# Redesigning a minibinder for an E2 ubiquitin-conjugating enzyme

The target is an E2 ubiquitin-conjugating enzyme from Opisthokonta.

Target sequence: MSTSNVENLNPNVIRLVTKELLDLQKNPPEGIRVTLNESDVTDIHAVIEGPEETPYEGGSFEVKLILNRNFPQEPPKGFFLTKIFHPNVAQNGEICVNTLKKDWQPNYGIKHILLTIKCLLIVPNPESALNEEAGKLILEQYENYCSRAKLFTEIHARPSLSK

Starting binder, 72 residues: MSKKESYKEIFKELIKAVYDYLKGYKDKEFLEELEKILERFKDSGMEDFPEFVRALFKLLYKAVKKEKKKSK

In silico complex, binder last:
Amino acid sequence: MSTSNVENLNPNVIRLVTKELLDLQKNPPEGIRVTLNESDVTDIHAVIEGPEETPYEGGSFEVKLILNRNFPQEPPKGFFLTKIFHPNVAQNGEICVNTLKKDWQPNYGIKHILLTIKCLLIVPNPESALNEEAGKLILEQYENYCSRAKLFTEIHARPSLSK
Amino acid sequence: MSKKESYKEIFKELIKAVYDYLKGYKDKEFLEELEKILERFKDSGMEDFPEFVRALFKLLYKAVKKEKKKSK
Repeated sequence: MSTSNVENLNPNVIRLVTKELLDLQKNPPEGIRVTLNESDVTDIHAVIEGPEETPYEGGSFEVKLILNRNFPQEPPKGFFLTKIFHPNVAQNGEICVNTLKKDWQPNYGIKHILLTIKCLLIVPNPESALNEEAGKLILEQYENYCSRAKLFTEIHARPSLSK
Repeated sequence: MSKKESYKEIFKELIKAVYDYLKGYKDKEFLEELEKILERFKDSGMEDFPEFVRALFKLLYKAVKKEKKKSK
């Protein structure tokens, strides 16, 4: 039985999300590109390039956003599908809910969430450590945090080599 | 304004957004495929909205993927 998010969302919300996704395809933010799902506009994937001068530099990180029936009153849930070593990302890839909710307004959009996630790669939030080891390293042994995050990036976040 | 007219406007605006996006592509085959989708759903109501959106996104996916194969 299919319970696609399209059926759970107001058609006007679907129209607005579609327009935003098309705009993101045409005018992507630096280092972010949206990957359209073949059959479900609400199953949103994006690739965020690891920002320069971070341990994630050179990596390509796939992110999944999940829109539920409370969207846009609540922000999407976010998941890194690419393995990453980061204090605000749980072992299963879930991005800290409180971080995504912090300044959310219903009139924001998918672009806002993606930019927030990119900013987390640049400036992790030490107060919201879902990964305690990463949170501890970033505060107490920063060079070790960077080395491990870079190692994870080199192992798991290599860009696609061919099509 | 009736509820039916409101839903027709949502369909129309969605179609326009997709059309405006696709018309920027060099290959006009995507516009031809869009026309086939519009014909398939020309008498549809809101109960068909999920299937209509899915058809549009299958087309958009193909267009975006083909454009990336032309990348530098």

The structures and binding effects described here were all computed, not measured in an experiment.

## Binder helices 1 and 3

The first variant carried two mutations, I10M in binder helix 1 and K68H in binder helix 3. The starting design had no reliably modelled placement on the target, so no contacts could be assigned to I10 or K68. The pair was predicted to impair binding, and the starting design remained the parent sequence. M10 and H68 had no dependable placement either, so the contacts offer no explanation.

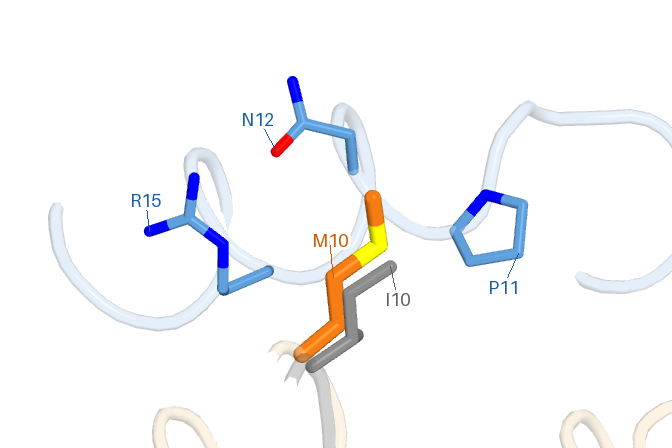
Close-up of I10M, with the old side chain gray, the new one orange and target residues P11, N12 and R15 blue. Here and below, any dashes link polar atoms that lie close in one sampled model; the text goes by what most predictions agree on, which may be fewer bonds.

The next variant, L60F, put an aromatic ring in place of a leucine in binder helix 3. L60 had no contacts that could be trusted in the parent sequence. The mutation was disfavored by the calculation and was not kept. F60 was not placed with confidence, so whether its extra bulk was the problem remains open.

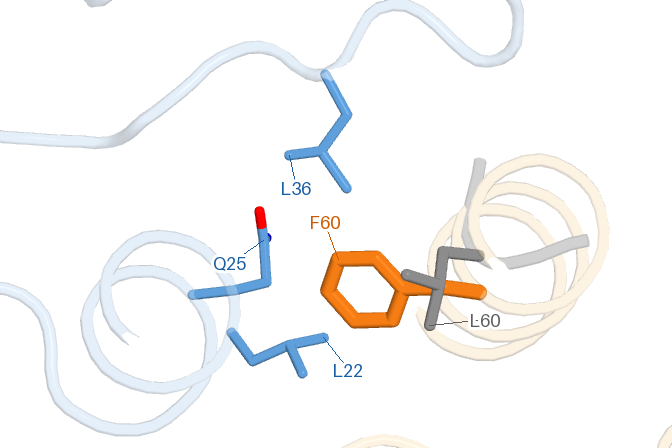
Close-up of L60F, with target residues L22, Q25 and L36.

Y21F removed a single hydroxyl group from an aromatic residue in binder helix 1. As before, the parent sequence gave no reliable contacts for Y21. This mutation was expected to enhance affinity, and it was carried forward. The model now had a confident interface, in which F21 lay against target L22 and Q25. A likely reason is that a fully nonpolar ring suits the leucine better than one bearing a hydroxyl.

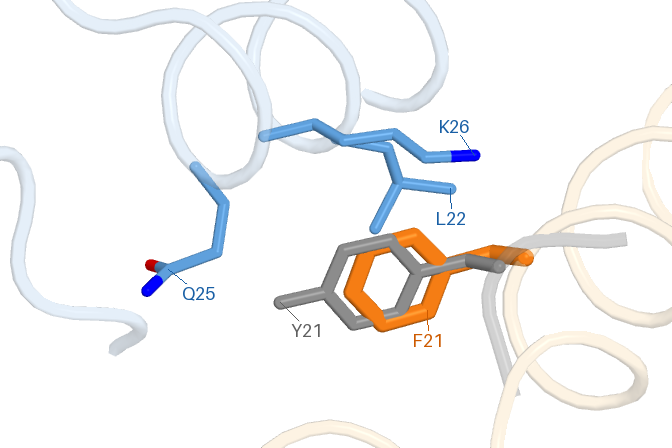
Close-up of Y21F, with target residues L22, Q25 and K26.

## Around target P11, N12 and I14

I10V and P50A were tried together, trimming one residue in each of binder helices 1 and 3. In the parent sequence, I10 contacted target P11, N12 and R15, while P50 sat against target V6 and E7. Computed binding went down, and the parent sequence stood. Neither new residue had a trustworthy position. Both mutations remove nonpolar surface, which may have weakened the packing, but this variant cannot say which one mattered.

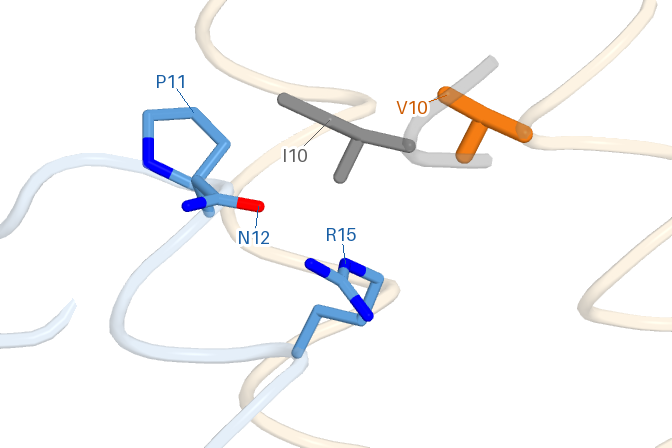
Close-up of I10V, laid onto the earlier design's pose, with target residues P11, N12 and R15.

Another variant changed two neighbors in binder helix 3, F49P and P50I. F49 had covered target P11 and I14, and P50 had touched V6 and E7. The calculation disfavored this pair strongly, and it was dropped. No reliable contacts remained for P49 or I50. Losing the large aromatic surface of F49 probably contributed, although the effect of P50I cannot be separated from it.

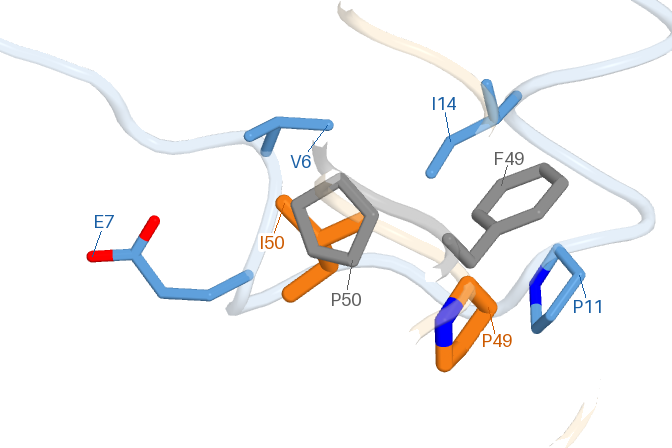
Close-up of F49P and P50I, with target residues V6, E7, P11 and I14.

I10L and V53A then altered helices 1 and 3 of the binder. I10 still met target P11, N12 and R15, and V53 rested on target I14 and V41. Affinity was expected to fall sharply, so the parent sequence was unchanged. The interface was no longer modelled with confidence. Alanine offers less nonpolar surface than valine to I14 and V41, which may be part of the reason, but I10L could also have contributed.

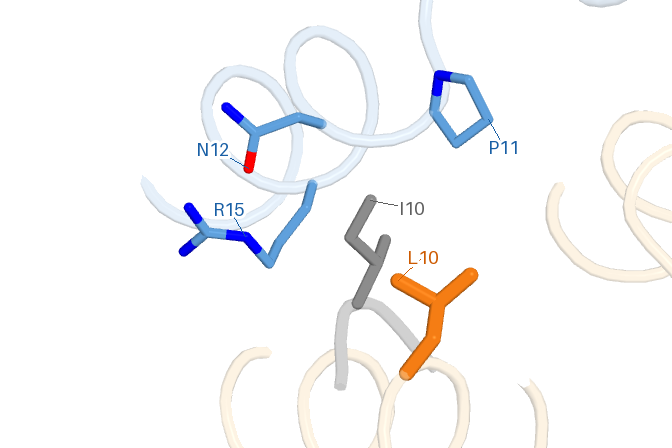
Close-up of I10L, laid onto the earlier design's pose, with target residues P11, N12 and R15.

L14Y and V53I both enlarged side chains, one in binder helix 1 and one in helix 3. L14 had been in contact with target R15 and T18, and V53 with I14 and V41. Predicted binding was again severely impaired, and neither mutation was retained. Both positions lost their dependable contacts. The added size may not have been tolerated, though the variant does not show at which site.

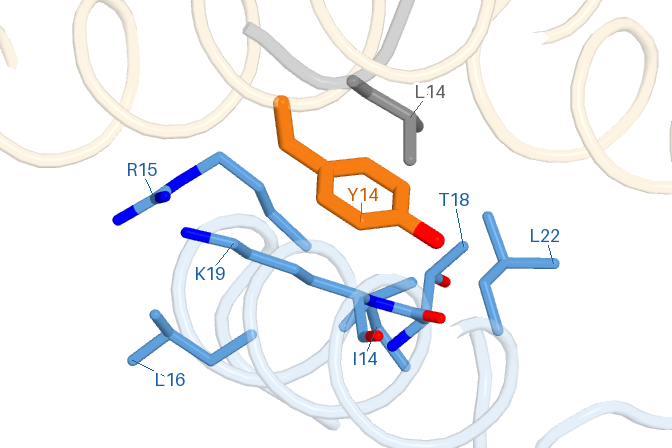
Close-up of L14Y, laid onto the earlier design's pose, with target residues I14, R15, L16, T18, K19 and L22.

I10V was also combined with L14M, so that both mutations fell in binder helix 1. The residues being replaced touched target P11, N12 and R15 from position 10, and R15 and T18 from position 14. The pair was predicted to improve binding and became the new parent sequence. V10 and M14 kept the same target neighbors as I10 and L14, so the contacts do not explain the gain. The result does show that V10 can be accommodated, at least alongside M14.

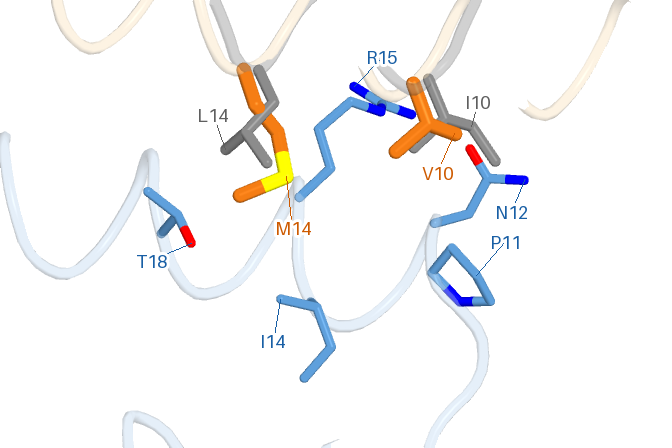
Close-up of I10V and L14M, with target residues P11, N12, I14, R15 and T18.

## The binder loop and the start of helix 3

G45E placed a negatively charged side chain in the binder loop before helix 3. G45 had no lasting contact with the target. Even so, computed binding dropped steeply, and the glycine was kept. E45 had no reliable placement, and with no contact lost at this position, the cause is unclear.

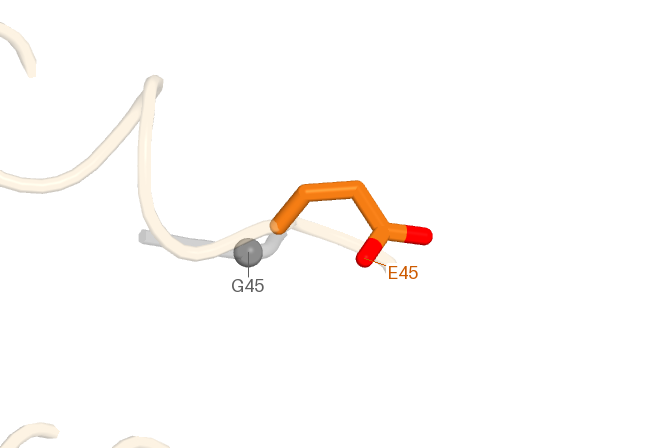
Close-up of G45E, where no target residue is close enough to be drawn.

M46K lay one residue further on, at the start of binder helix 3, where M46 packed against target P11. The mutation was expected to reduce affinity, so the methionine stayed. K46 held no lasting contact with the target. Replacing a nonpolar side chain with a charged one probably cost the contact with the proline.

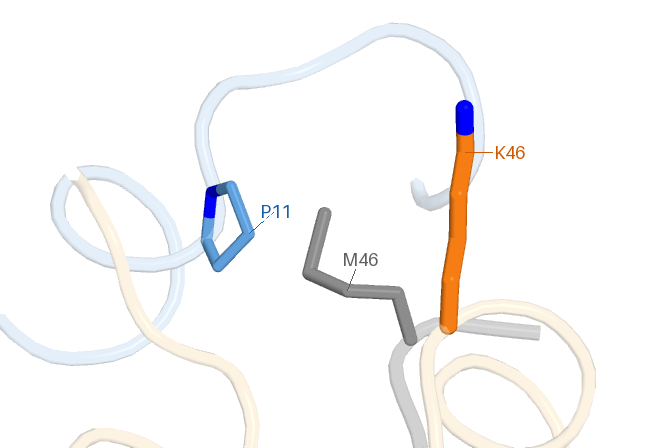
Close-up of M46K, with target residue P11.

## From target R15 to V41

M14D replaced a long nonpolar side chain in binder helix 1 with a short acidic one. M14 contacted target R15 and T18. The calculation disfavored the mutation by a wide margin, and the parent sequence kept M14. D14 could not be placed with confidence. Although an acid might be expected to suit R15, it probably could not replace the methionine's nonpolar surface.

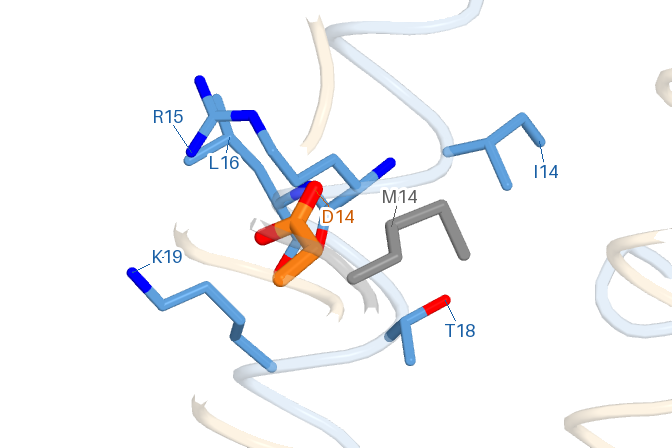
Close-up of M14D, laid onto the earlier design's pose, with target residues I14, R15, L16, T18 and K19.

A17D and F57T were made together, in binder helices 1 and 3. A17 made only slight contact with target K19 and L22, whereas F57 covered T18, L21 and V41. Binding was predicted to improve, and both mutations entered the parent sequence. D17 formed a salt bridge with R15 and also packed against K19, while T57 contacted E38 and V41. Elsewhere, binder Y61 gained contact with target L36, and V53 lost V41. An acid facing two basic residues is a plausible source of the gain, but the contribution of F57T was not isolated.

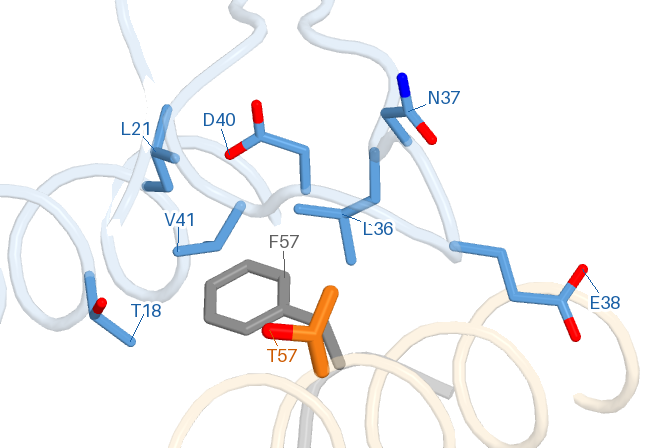
Close-up of F57T, with target residues T18, L21, L36, N37, E38, D40 and V41.

## Around target L22, K26 and E38

L60I and K62H were both in binder helix 3. L60 packed on target L22, and K62 had no lasting target contact. Together they were favored by the calculation and were carried forward. I60 still met L22, and H62 formed a hydrogen bond with E38. The backbone of binder F21 gained a hydrogen bond to target K26, while binder R54 lost its salt bridge with E7. The new polar contact at E38 may have helped, but the two mutations cannot be credited separately.

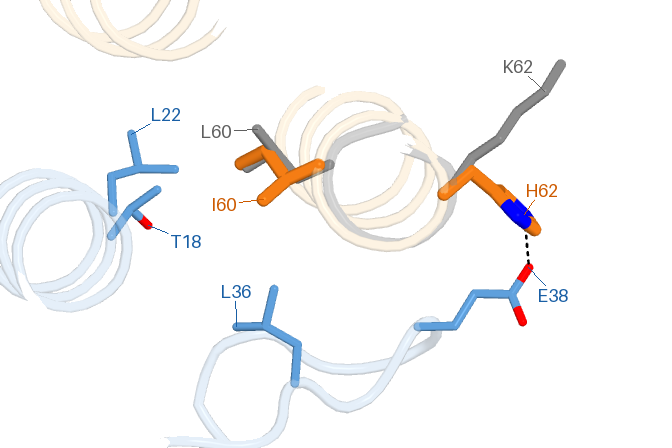
Close-up of L60I and K62H, with target residues T18, L22, L36 and E38.

Y25W exchanged one aromatic residue for another in a binder loop, where Y25 had only marginal contact with target K26. Computed binding was essentially unchanged, so the parent sequence was left alone. W25 had no steady contact with the target, and the hydrogen bond from the F21 backbone to K26 disappeared. Since Y25 had contributed little contact, there was probably little to lose at this position.

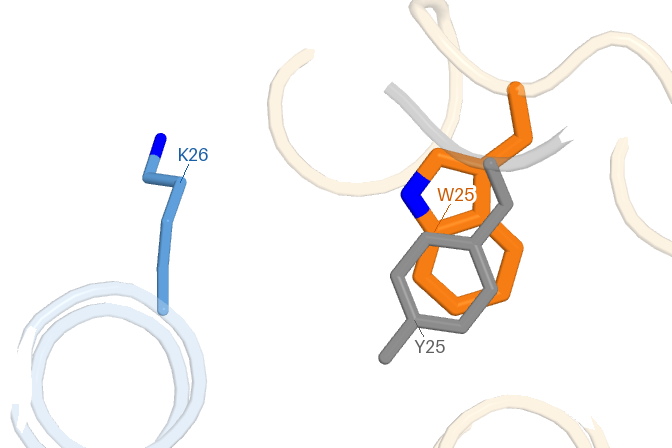
Close-up of Y25W, with target residue K26.

D17F and K58R came next as a pair, in binder helices 1 and 3. D17 held its salt bridge with target R15 and lay against K19, and K58 contacted E38. This variant was expected to reduce affinity greatly and was rejected. Neither F17 nor R58 was modelled with a dependable contact. Phenylalanine has no charge with which to pair with R15, a likely part of the loss, although K58R was changed at the same time.

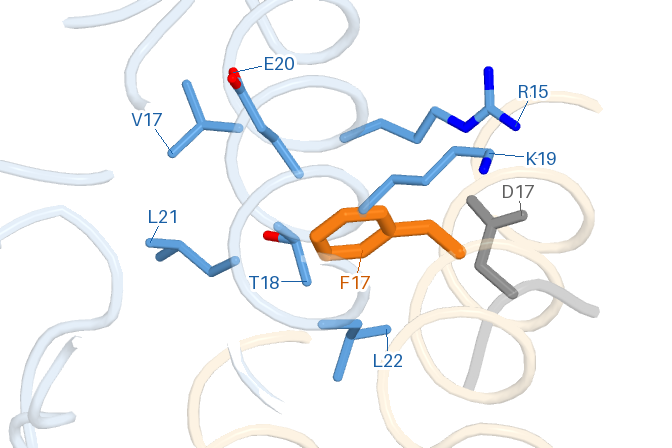
Close-up of D17F, laid onto the earlier design's pose, with target residues R15, V17, T18, K19, E20, L21 and L22.

K58R was also paired with K70R, again in binder helix 3. K58 touched target E38, while K70 had no lasting contact. The calculation found no meaningful difference, and the parent sequence was retained. R58 still reached E38, and R70 remained without a steady contact, though the F21 backbone hydrogen bond to K26 was lost. Both mutations preserve positive charge, which fits the neutral result. It also makes D17F the likelier cause of the loss seen when K58R accompanied it.

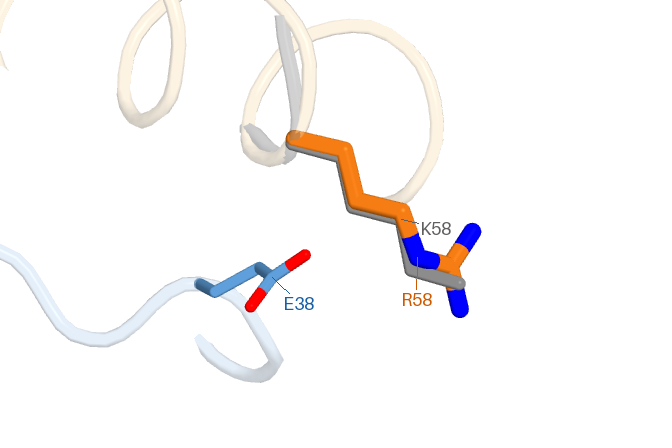
Close-up of K58R, with target residue E38.

## The final design

The best design was the one carrying Y21F, I10V, L14M, A17D, F57T, L60I and K62H. Its predicted binding was far better than that of the starting design, and its interface was modelled with confidence.

Final binder: MSKKESYKEVFKEMIKDVYDFLKGYKDKEFLEELEKILERFKDSGMEDFPEFVRALTKLIYHAVKKEKKKSK

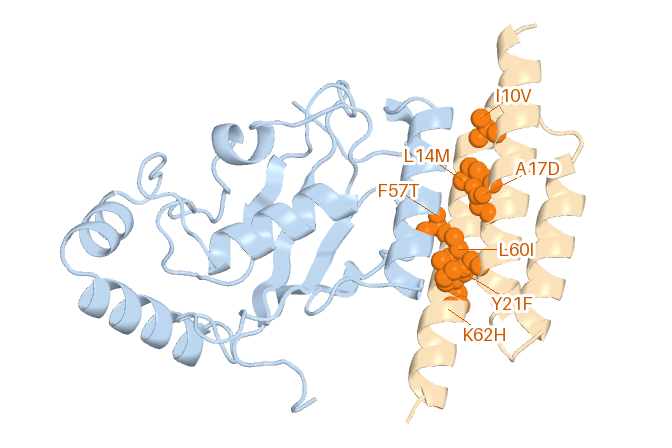
The whole final complex, with the target pale blue, the binder pale orange and the side chains that differ from the start shown as orange spheres.

## What this target wants from a binder

The predictions favor a nonpolar surface on the binder facing target P11, I14 and L22. In the final design, V10, M46 and F49 meet P11, F49 and V53 reach I14, and F21 and I60 cover L22. Lysine was disfavored at position 46, and phenylalanine at 60. Position 10 accepted isoleucine and valine. Methionine and leucine appeared there only in losing pairs, so their own effects are uncertain. The same caution applies to changes at F49, P50 and V53.

Near target R15 and K19, placement of charge appears to matter. Position 14 favored a long nonpolar side chain over aspartate, whereas D17 was part of an improvement and pairs with R15. Binder E13 also forms a salt bridge with R15.

Around target E38, basic or hydrogen-bonding side chains look suitable. K58 touches E38, arginine seems an acceptable substitute, and H62 adds a hydrogen bond. T57 and Y61 also contact E38, with T57 reaching V41 and Y61 reaching L36.

The predictions advise against replacing G45 with glutamate, even though the glycine makes no steady contact. One possible weakness remains: binder K68 lies close to target R33, and their like charges should repel. Histidine at 68 was tried only together with I10M, before there was a confident interface, so that position remains unresolved.